Engineer: The target is a DUF4111 domain-containing protein from Clostridium sp. JN-9, or possibly one domain of it. Its sequence is MVTIDNATYIILNLCRVLAYVQDGLVLSKKEGGEWGLKNIHRKYQGLIKEALVCYTSDQNMIPNASLAVEYCKYMKNNIGL

The starting 91-residue minibinder is MKKTAKEYFEELQKDPKKRKEFIELGIGSDYIKELLEDLFEHLADPEAKKVAKKIIKYLKGLAKDYPELEKVWKIIALMFGDDEEFKEVLA

Structure prediction before any mutation:
């Protein structure tokens, strides 16, 4: 599951996977998060935006655990897992 | 008891019937869906990352003859890859 050490990485990589599955796009982590802000359900926009901010500022992310779990389940369903 | 991605992968390597299923169905295989589900549930686990790398390498080799498998290993690579590892895997 998402941990403090890997939260930014996991959140952005799931955006990359979804963009690849839905639109055939091969995106960087930053591009994936930016795509996610435009394409993923608005309740996760805060989580994705925080991941982008932490990624670009090289800071650790400490996400709301229940929201992060919900996001992972949501993304799993949309990716088709 | 639910199998781990490692256990599914080891069966895949040993069982011609399961390999045939992957080849014929690709991402639509129930077997590959269970494997991917376990990997998804363990995204932060370093051991799952090691298993994912082995699976990527194996499926990338198979995809040379069975292009429908390319999507499977690329999904795994995107789920687990650092930008540098991702660049190398997708090259």
């Amino acid at each position: 599951m998402v941990t403090i050490d890997n939260a930014t990485y996991i959140i952005l990589n799931l955006c990359r996977v979804l963009a690849y599955v839905q639109d055939g796009l091969v995106l960087s982590k930053k591009e994936g998060g930016e795509w996610g802000l435009k394409n993923i359900h608005r309740k996760y926009q805060g989580l994705i935006k925080e991941a982008l901010v932490c990624y670009t500022s090289d800071q650790n992310m400490i996400p709301n655990a229940s929201l992060a779990v919900e996001y992972c389940k949501y993304m799993k369903n949309n990716i088709g897992l | 008891m639910k199998k781990t991605a490692k256990e599914y992968f080891e069966e895949l390597q040993k069982d011609p019937k399961k390999r045939k299923e992957f080849i014929e169905l690709g991402i639509g295989s129930d077997y590959i869906k269970e494997l991917l589900e376990d990997l998804f549930e363990h995204l932060a686990d370093p051991e799952a990352k090691k298993v994912a790398k082995k699976i990527i390498k194996y499926l990338k080799g198979l995809a040379k003859d069975y292009p429908e498998l390319e999507k499977v290993w690329k999904i795994i690579a995107l789920m687990f890859g650092d930008d540098e590892e991702f660049k190398e895997v997708l090259a």

What is the site like?

Analyst: It is mostly helical. The target offers hydrophobic Ile10, Leu14, Val17, Tyr20 and Leu81, alongside positively charged Arg16, Lys29 and Lys76. All structures and binding effects here are computed and would need experimental confirmation.

Engineer: Tell me if giving the binder aspartate in place of Ala44 and proline in place of Gly61 compromises binding.

Analyst: No, predicted binding is about the same, so the start remains the working design. Loop residue Ala44 grazes the target's Met1, Asn6 and Ile10, while aspartate settles against Asn6. Position 61 makes no steady contact either way. The binder's Asp83 loses its salt bridge to target Lys29.

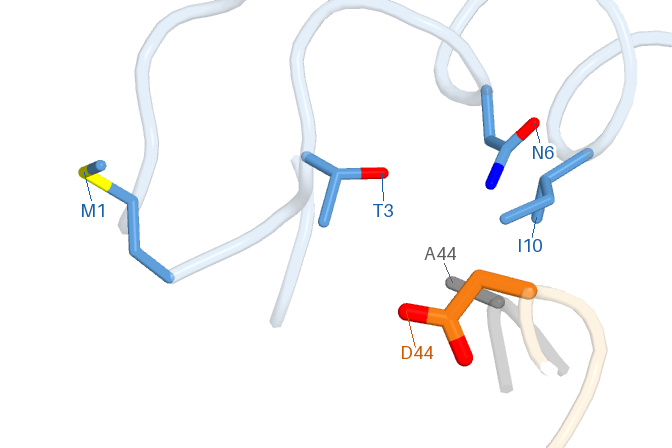
Aspartate in place of Ala44 near target Asn6 and Ile10, with old side chains gray, new ones orange and target residues blue. In every panel, a dashed line is a polar contact in that particular model; the text goes by what most predictions agree on, which may be fewer bonds.

Engineer: Would phenylalanine in place of Leu36 and serine in place of Asp83 be a step backward?

Analyst: Yes, predicted binding worsens, so both are dropped. Phenylalanine meets the target's Leu81 as leucine does, but the binder's Phe40 loses that contact. Serine gives up aspartate's salt bridges to target Arg16 and Lys29 and its hydrogen bond to Tyr55. Either swap could be responsible.

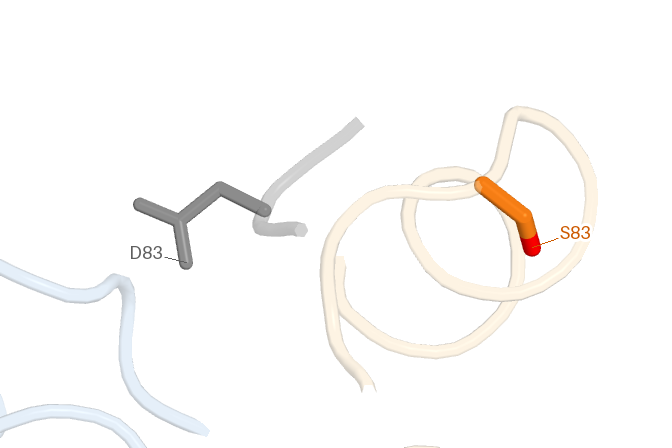
Serine in place of Asp83, with the old binder laid onto the new pose and no target residue close enough to draw.

Engineer: Are tyrosine in place of Leu36, leucine in place of Phe40 and tyrosine in place of Phe80 favourable or unfavourable?

Analyst: Strongly unfavourable in the prediction, and none is kept. In the working design, Leu36 and Phe40 of helix 3 cover the target's Leu81, Phe40 also reaches Leu14, Cys72 and Lys76, and Phe80 brushes Asn13. The variant cannot be placed reliably, so the cause is unclear.

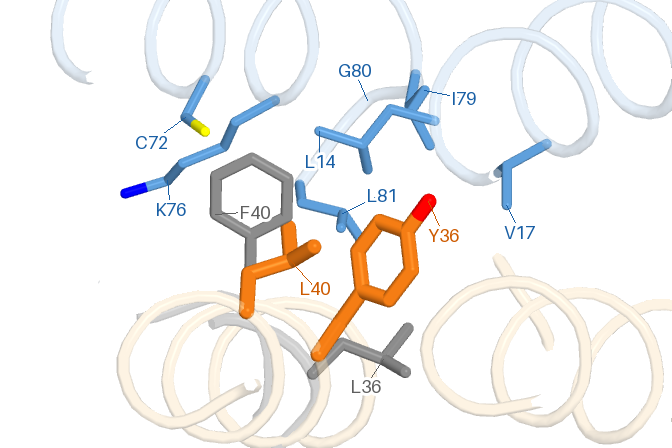
Tyrosine in place of Leu36 and leucine in place of Phe40, laid onto the earlier pose near target Leu14, Lys76 and Leu81.

Engineer: With glutamate in place of Gly28 and leucine in place of Gly81, does the binder attach better?

Analyst: Yes, it is predicted to, and this becomes the working design. Position 28 has no steady contact. At the binder's position 81, glycine only skims the target, while leucine makes a backbone hydrogen bond to target Arg16, perhaps by steadying the loop. The Asp83 salt bridge to target Lys29 disappears.

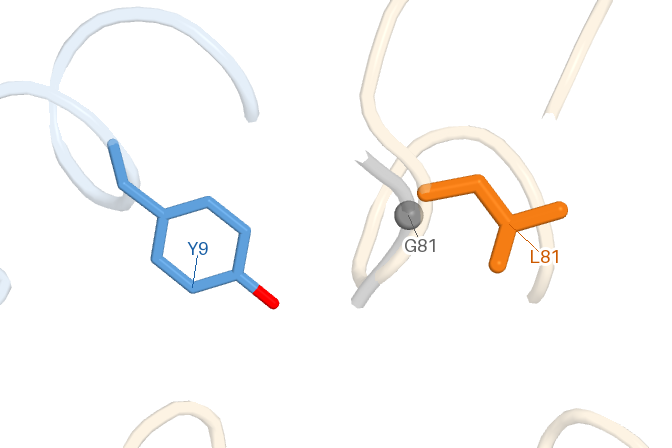
Leucine in place of the binder's Gly81, with target Tyr9.

Engineer: Are leucine in place of Phe80 and leucine in place of Asp83 harmful or helpful?

Analyst: Very harmful in the model, which finds no dependable pose, so both are dropped. Phe80 makes a backbone hydrogen bond to the target's Tyr9. Asp83, in helix 6, pairs with target Arg16 and hydrogen-bonds to the Lys29 backbone. A leucine side chain can replace neither aspartate interaction, which may explain the loss.

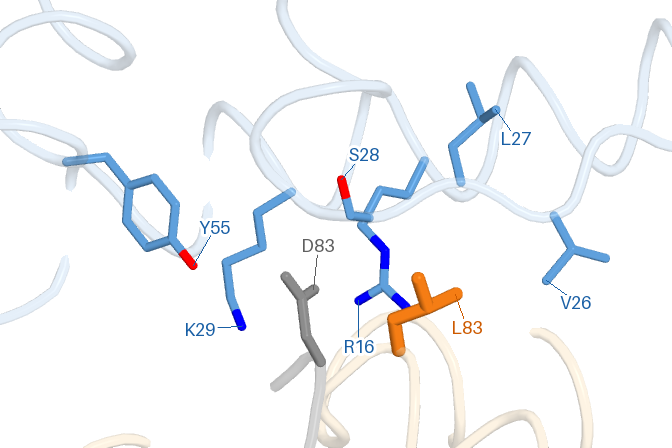
Leucine in place of Asp83, near target Arg16, Ser28 and Lys29.

Engineer: Classify aspartate in place of Glu41 with methionine in place of Leu43 by its effect on affinity.

Analyst: Predicted to be affinity-enhancing, and both carry forward. The shorter acid keeps the salt bridge to the target's Lys76. Methionine stays on target Leu14, leaves Ile10 and adds a backbone hydrogen bond to Tyr9, as the binder's Phe80 loses its own. These trades don't clearly explain the gain.

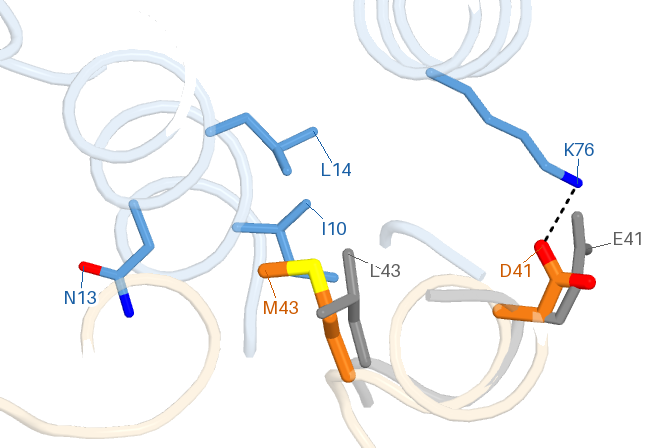
Aspartate in place of Glu41 and methionine in place of Leu43, near target Ile10, Leu14 and Lys76.

Engineer: Do tyrosine in place of Lys71, lysine in place of Leu78 and serine in place of the binder's Leu81 compromise binding?

Analyst: Yes, severely in the prediction, leaving no trustworthy pose. None is kept. In helix 5, Lys71 rests on the target's Tyr20, and Leu78 on Arg16, Val17 and Tyr20. Lysine at 78 would bring positive charge to a greasy spot beside an arginine, and serine might disturb the loop's bond to that arginine.

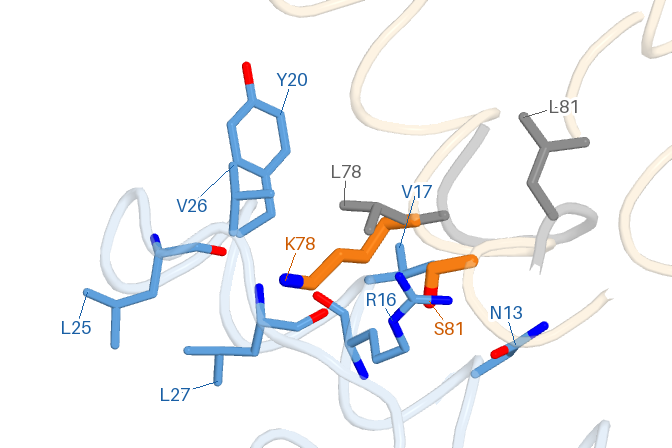
Lysine in place of Leu78 and serine in place of the binder's Leu81, laid onto the earlier pose near target Arg16, Val17 and Tyr20.

Engineer: Would isoleucine in place of Leu12 and glycine in place of Ala44 be a step backward?

Analyst: More like standing still, by the prediction, so the working design stays. Position 12 has no steady contact, and glycine loosens alanine's touch on the target's Asn6. The hydrogen bond to target Tyr9 passes from Met43 to Phe80, and Met43 picks up target Ile10.

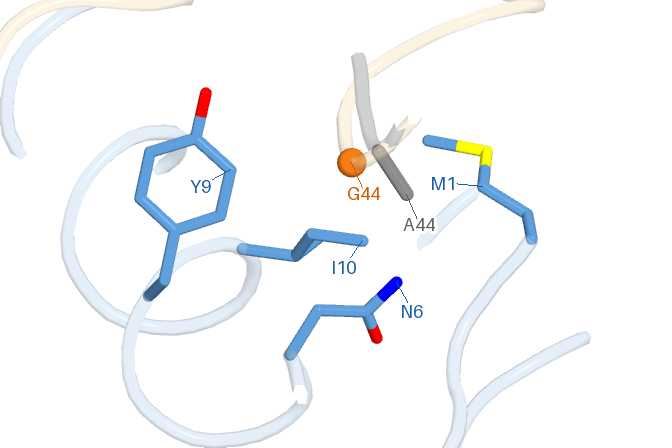
Glycine in place of Ala44, near target Asn6, Tyr9 and Ile10.

Engineer: State whether lysine in place of Met43 with glutamate in place of Asp82 is favourable.

Analyst: It is predicted to be very unfavourable, and is discarded. Glutamate gains a salt bridge to the target's Lys29, which aspartate hardly reaches. But lysine loses methionine's backbone bond to target Tyr9 and lies against Ile10, Leu14 and Cys72. Charge on that nonpolar surface is the likelier cost.

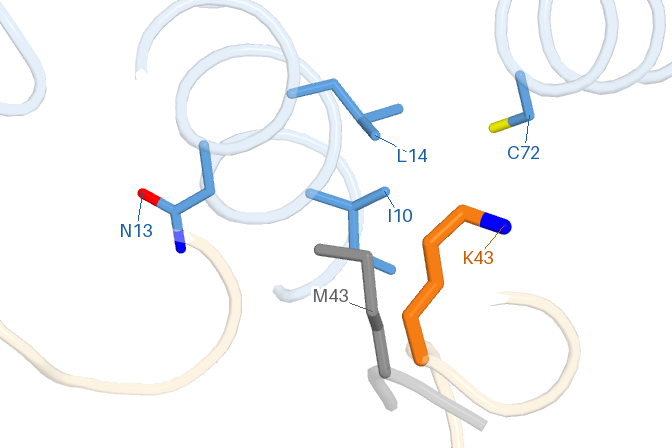
Lysine in place of Met43, near target Ile10, Leu14 and Cys72.

Engineer: Does the binder attach better with leucine in place of Phe40 and alanine in place of Met79?

Analyst: No, the model has it about as before, so neither is adopted. Leucine leaves the target's Leu14, keeps Leu81 and makes a backbone hydrogen bond to Lys76. Alanine loses target Val17 but retains the backbone bond to Asn13. Neither large side chain seems essential.

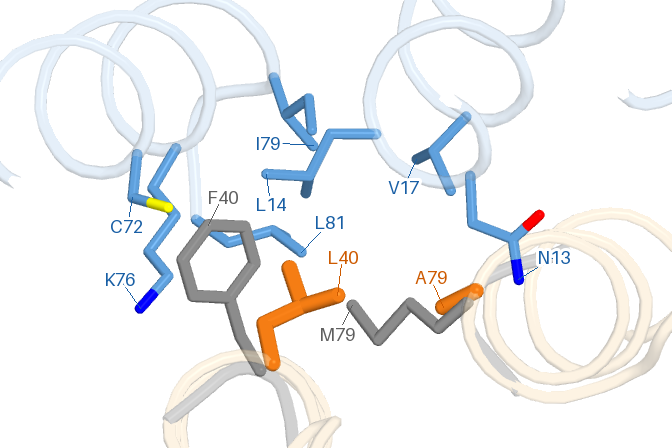
Leucine in place of Phe40 and alanine in place of Met79, near target Asn13, Val17, Lys76 and Leu81.

Engineer: Are leucine in place of Phe22, methionine in place of Leu35 and leucine in place of Phe86 harmful or helpful?

Analyst: Helpful, as computed, and all join the working design. Positions 22 and 35 have no steady target contact, and leucine at 86 merely brushes the target's Val26, where phenylalanine sits firmly. The contacts don't explain the improvement.

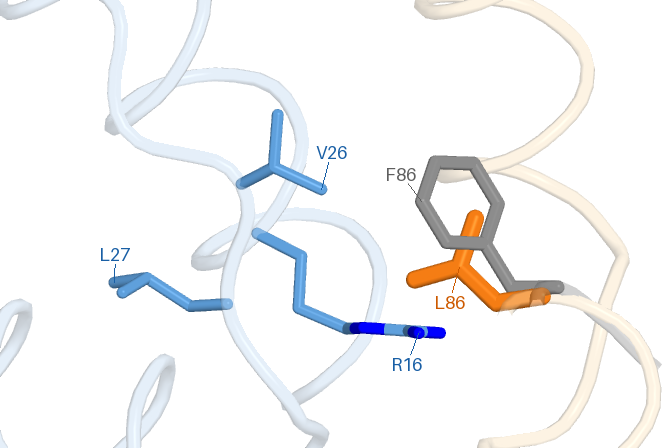
Leucine in place of Phe86, near target Arg16, Val26 and Leu27.

Engineer: Classify tryptophan in place of Leu36 with tyrosine in place of Asp41.

Analyst: Sharply affinity-reducing in the prediction, so both are dropped. Tryptophan still meets the target's Leu81, but the binder's Phe40 loses it, possibly through crowding. Tyrosine forfeits the salt bridge to target Lys76. New backbone bonds from Leu78 and Phe80 to target Arg16 and Tyr9 don't compensate.

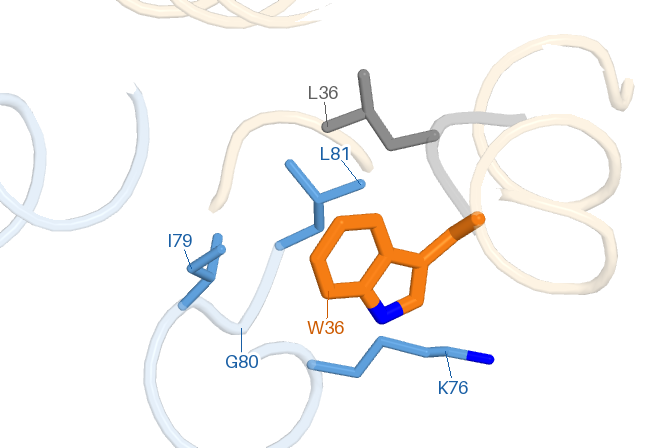
Tryptophan in place of Leu36, near target Lys76, Ile79 and Leu81.

Engineer: Tell me if tyrosine in place of Phe40, aspartate in place of Glu70 and serine in place of Asp82 compromise binding.

Analyst: No, predicted binding holds level, and the working design stands. Tyrosine keeps phenylalanine's packing and adds hydrogen bonds to the target backbone at Cys72 and Lys76, while the binder's Met79 slips off target Val17. Positions 70 and 82 remain peripheral.

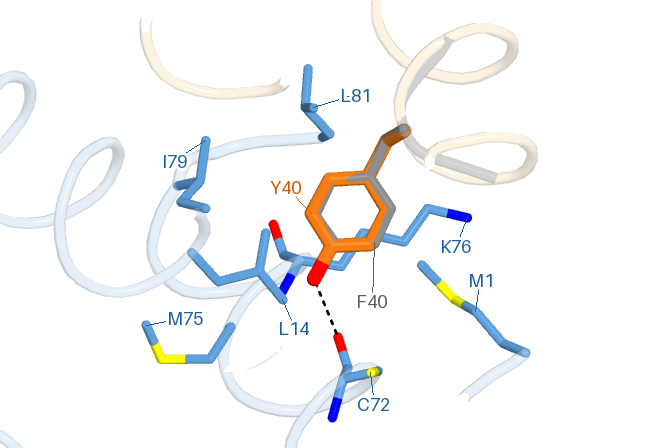
Tyrosine in place of Phe40, near target Leu14, Cys72, Lys76 and Leu81.

Engineer: Would tryptophan in place of Lys33 and valine in place of Met79 be a step backward?

Analyst: Yes, a large predicted one, and neither is kept. Position 33 loses its faint touch on the target's Leu81. Valine leaves target Val17, with backbone bonds to Tyr9 and Asn13. Alanine loses Val17 without evident harm, so the broken salt bridge from the binder's Glu37 to target Lys76 may matter more.

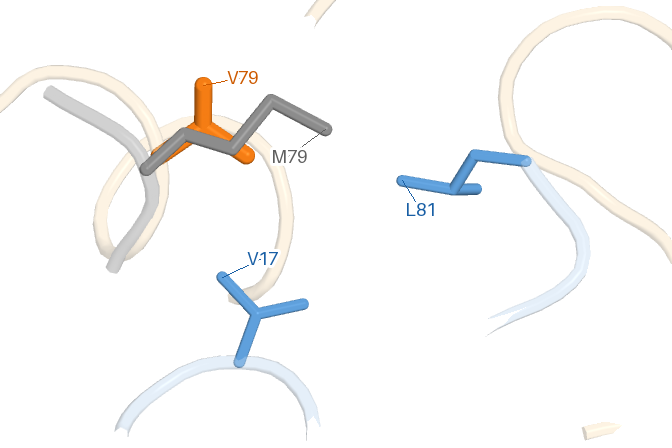
Valine in place of Met79, with target Val17 and Leu81.

Engineer: Are aspartate in place of Ala44 and tyrosine in place of Phe80 favourable or unfavourable?

Analyst: Neither; the prediction looks neutral, so nothing carries forward. Position 44 moves from the target's Asn6 to Met1, hydrogen-bonding to its backbone. Either ring at 80 only grazes target Tyr9 and Asn13. With leucine at 40 also tolerated, suspicion for the third round falls on tyrosine at 36, or on the combination.

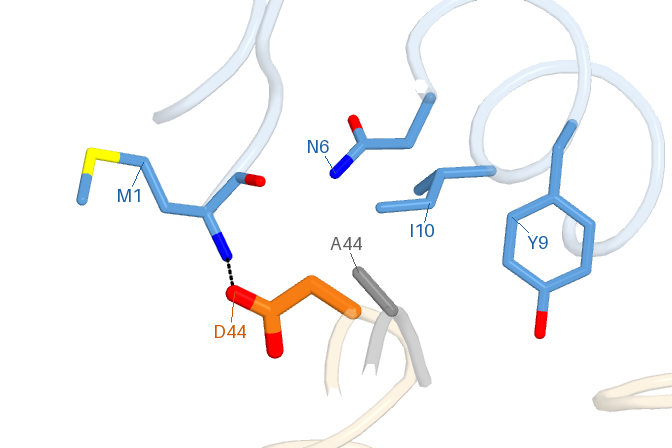
Aspartate in place of Ala44, near target Met1 and Asn6.

Engineer: Does the binder attach better with phenylalanine in place of Asp41, phenylalanine in place of Met79 and arginine in place of Asp83?

Analyst: No, it is predicted to attach far less well, with no credible pose, so all are dropped. The swaps remove the acids paired with the target's Lys76 and Arg16, and add bulk beside Val17. Arginine at 83 would probably repel target Arg16 and Lys29.

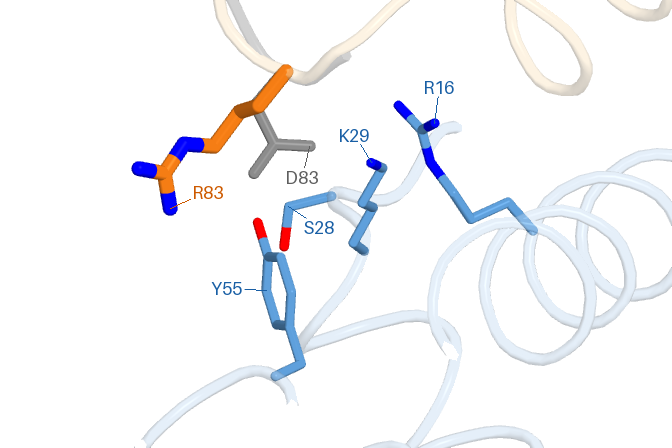
Arginine in place of Asp83, laid onto the earlier pose near target Arg16, Lys29 and Tyr55.

Engineer: Which design is best overall?

Analyst: The one from round eleven, with Leu22, Glu28, Met35, Asp41, Met43, Leu81 and Leu86. It is predicted to bind far better than the start, with a confidently modelled interface. Its sequence is MKKTAKEYFEELQKDPKKRKELIELGIESDYIKEMLEDLFDHMADPEAKKVAKKIIKYLKGLAKDYPELEKVWKIIALMFLDDEELKEVLA

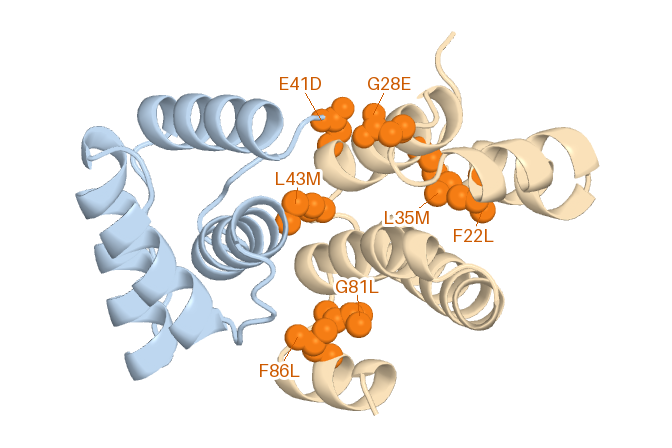
The final complex, with the target pale blue, the binder pale orange and side chains that differ from the start as orange spheres.

Engineer: What does this target want from a binder?

Analyst: The predictions favour hydrophobic packing flanked by acids, though no swap appears alone, so each assignment is an inference. The binder's Leu36 and Phe40 cover the target's Leu81, Met43 meets Leu14, and Ile75 and Leu78 lie along the stretch from Val17 to Tyr20. Acids at binder positions 37 and 41 pair with target Lys76, Asp83 pairs with Arg16, and the binder's Leu81 adds a backbone bond there. Position 40 accepts leucine or tyrosine, and 44 accepts glycine or aspartate. The models argue against aromatic rings at 36, lysine at 43 or 78, and losing the negative charge at 41 or 83.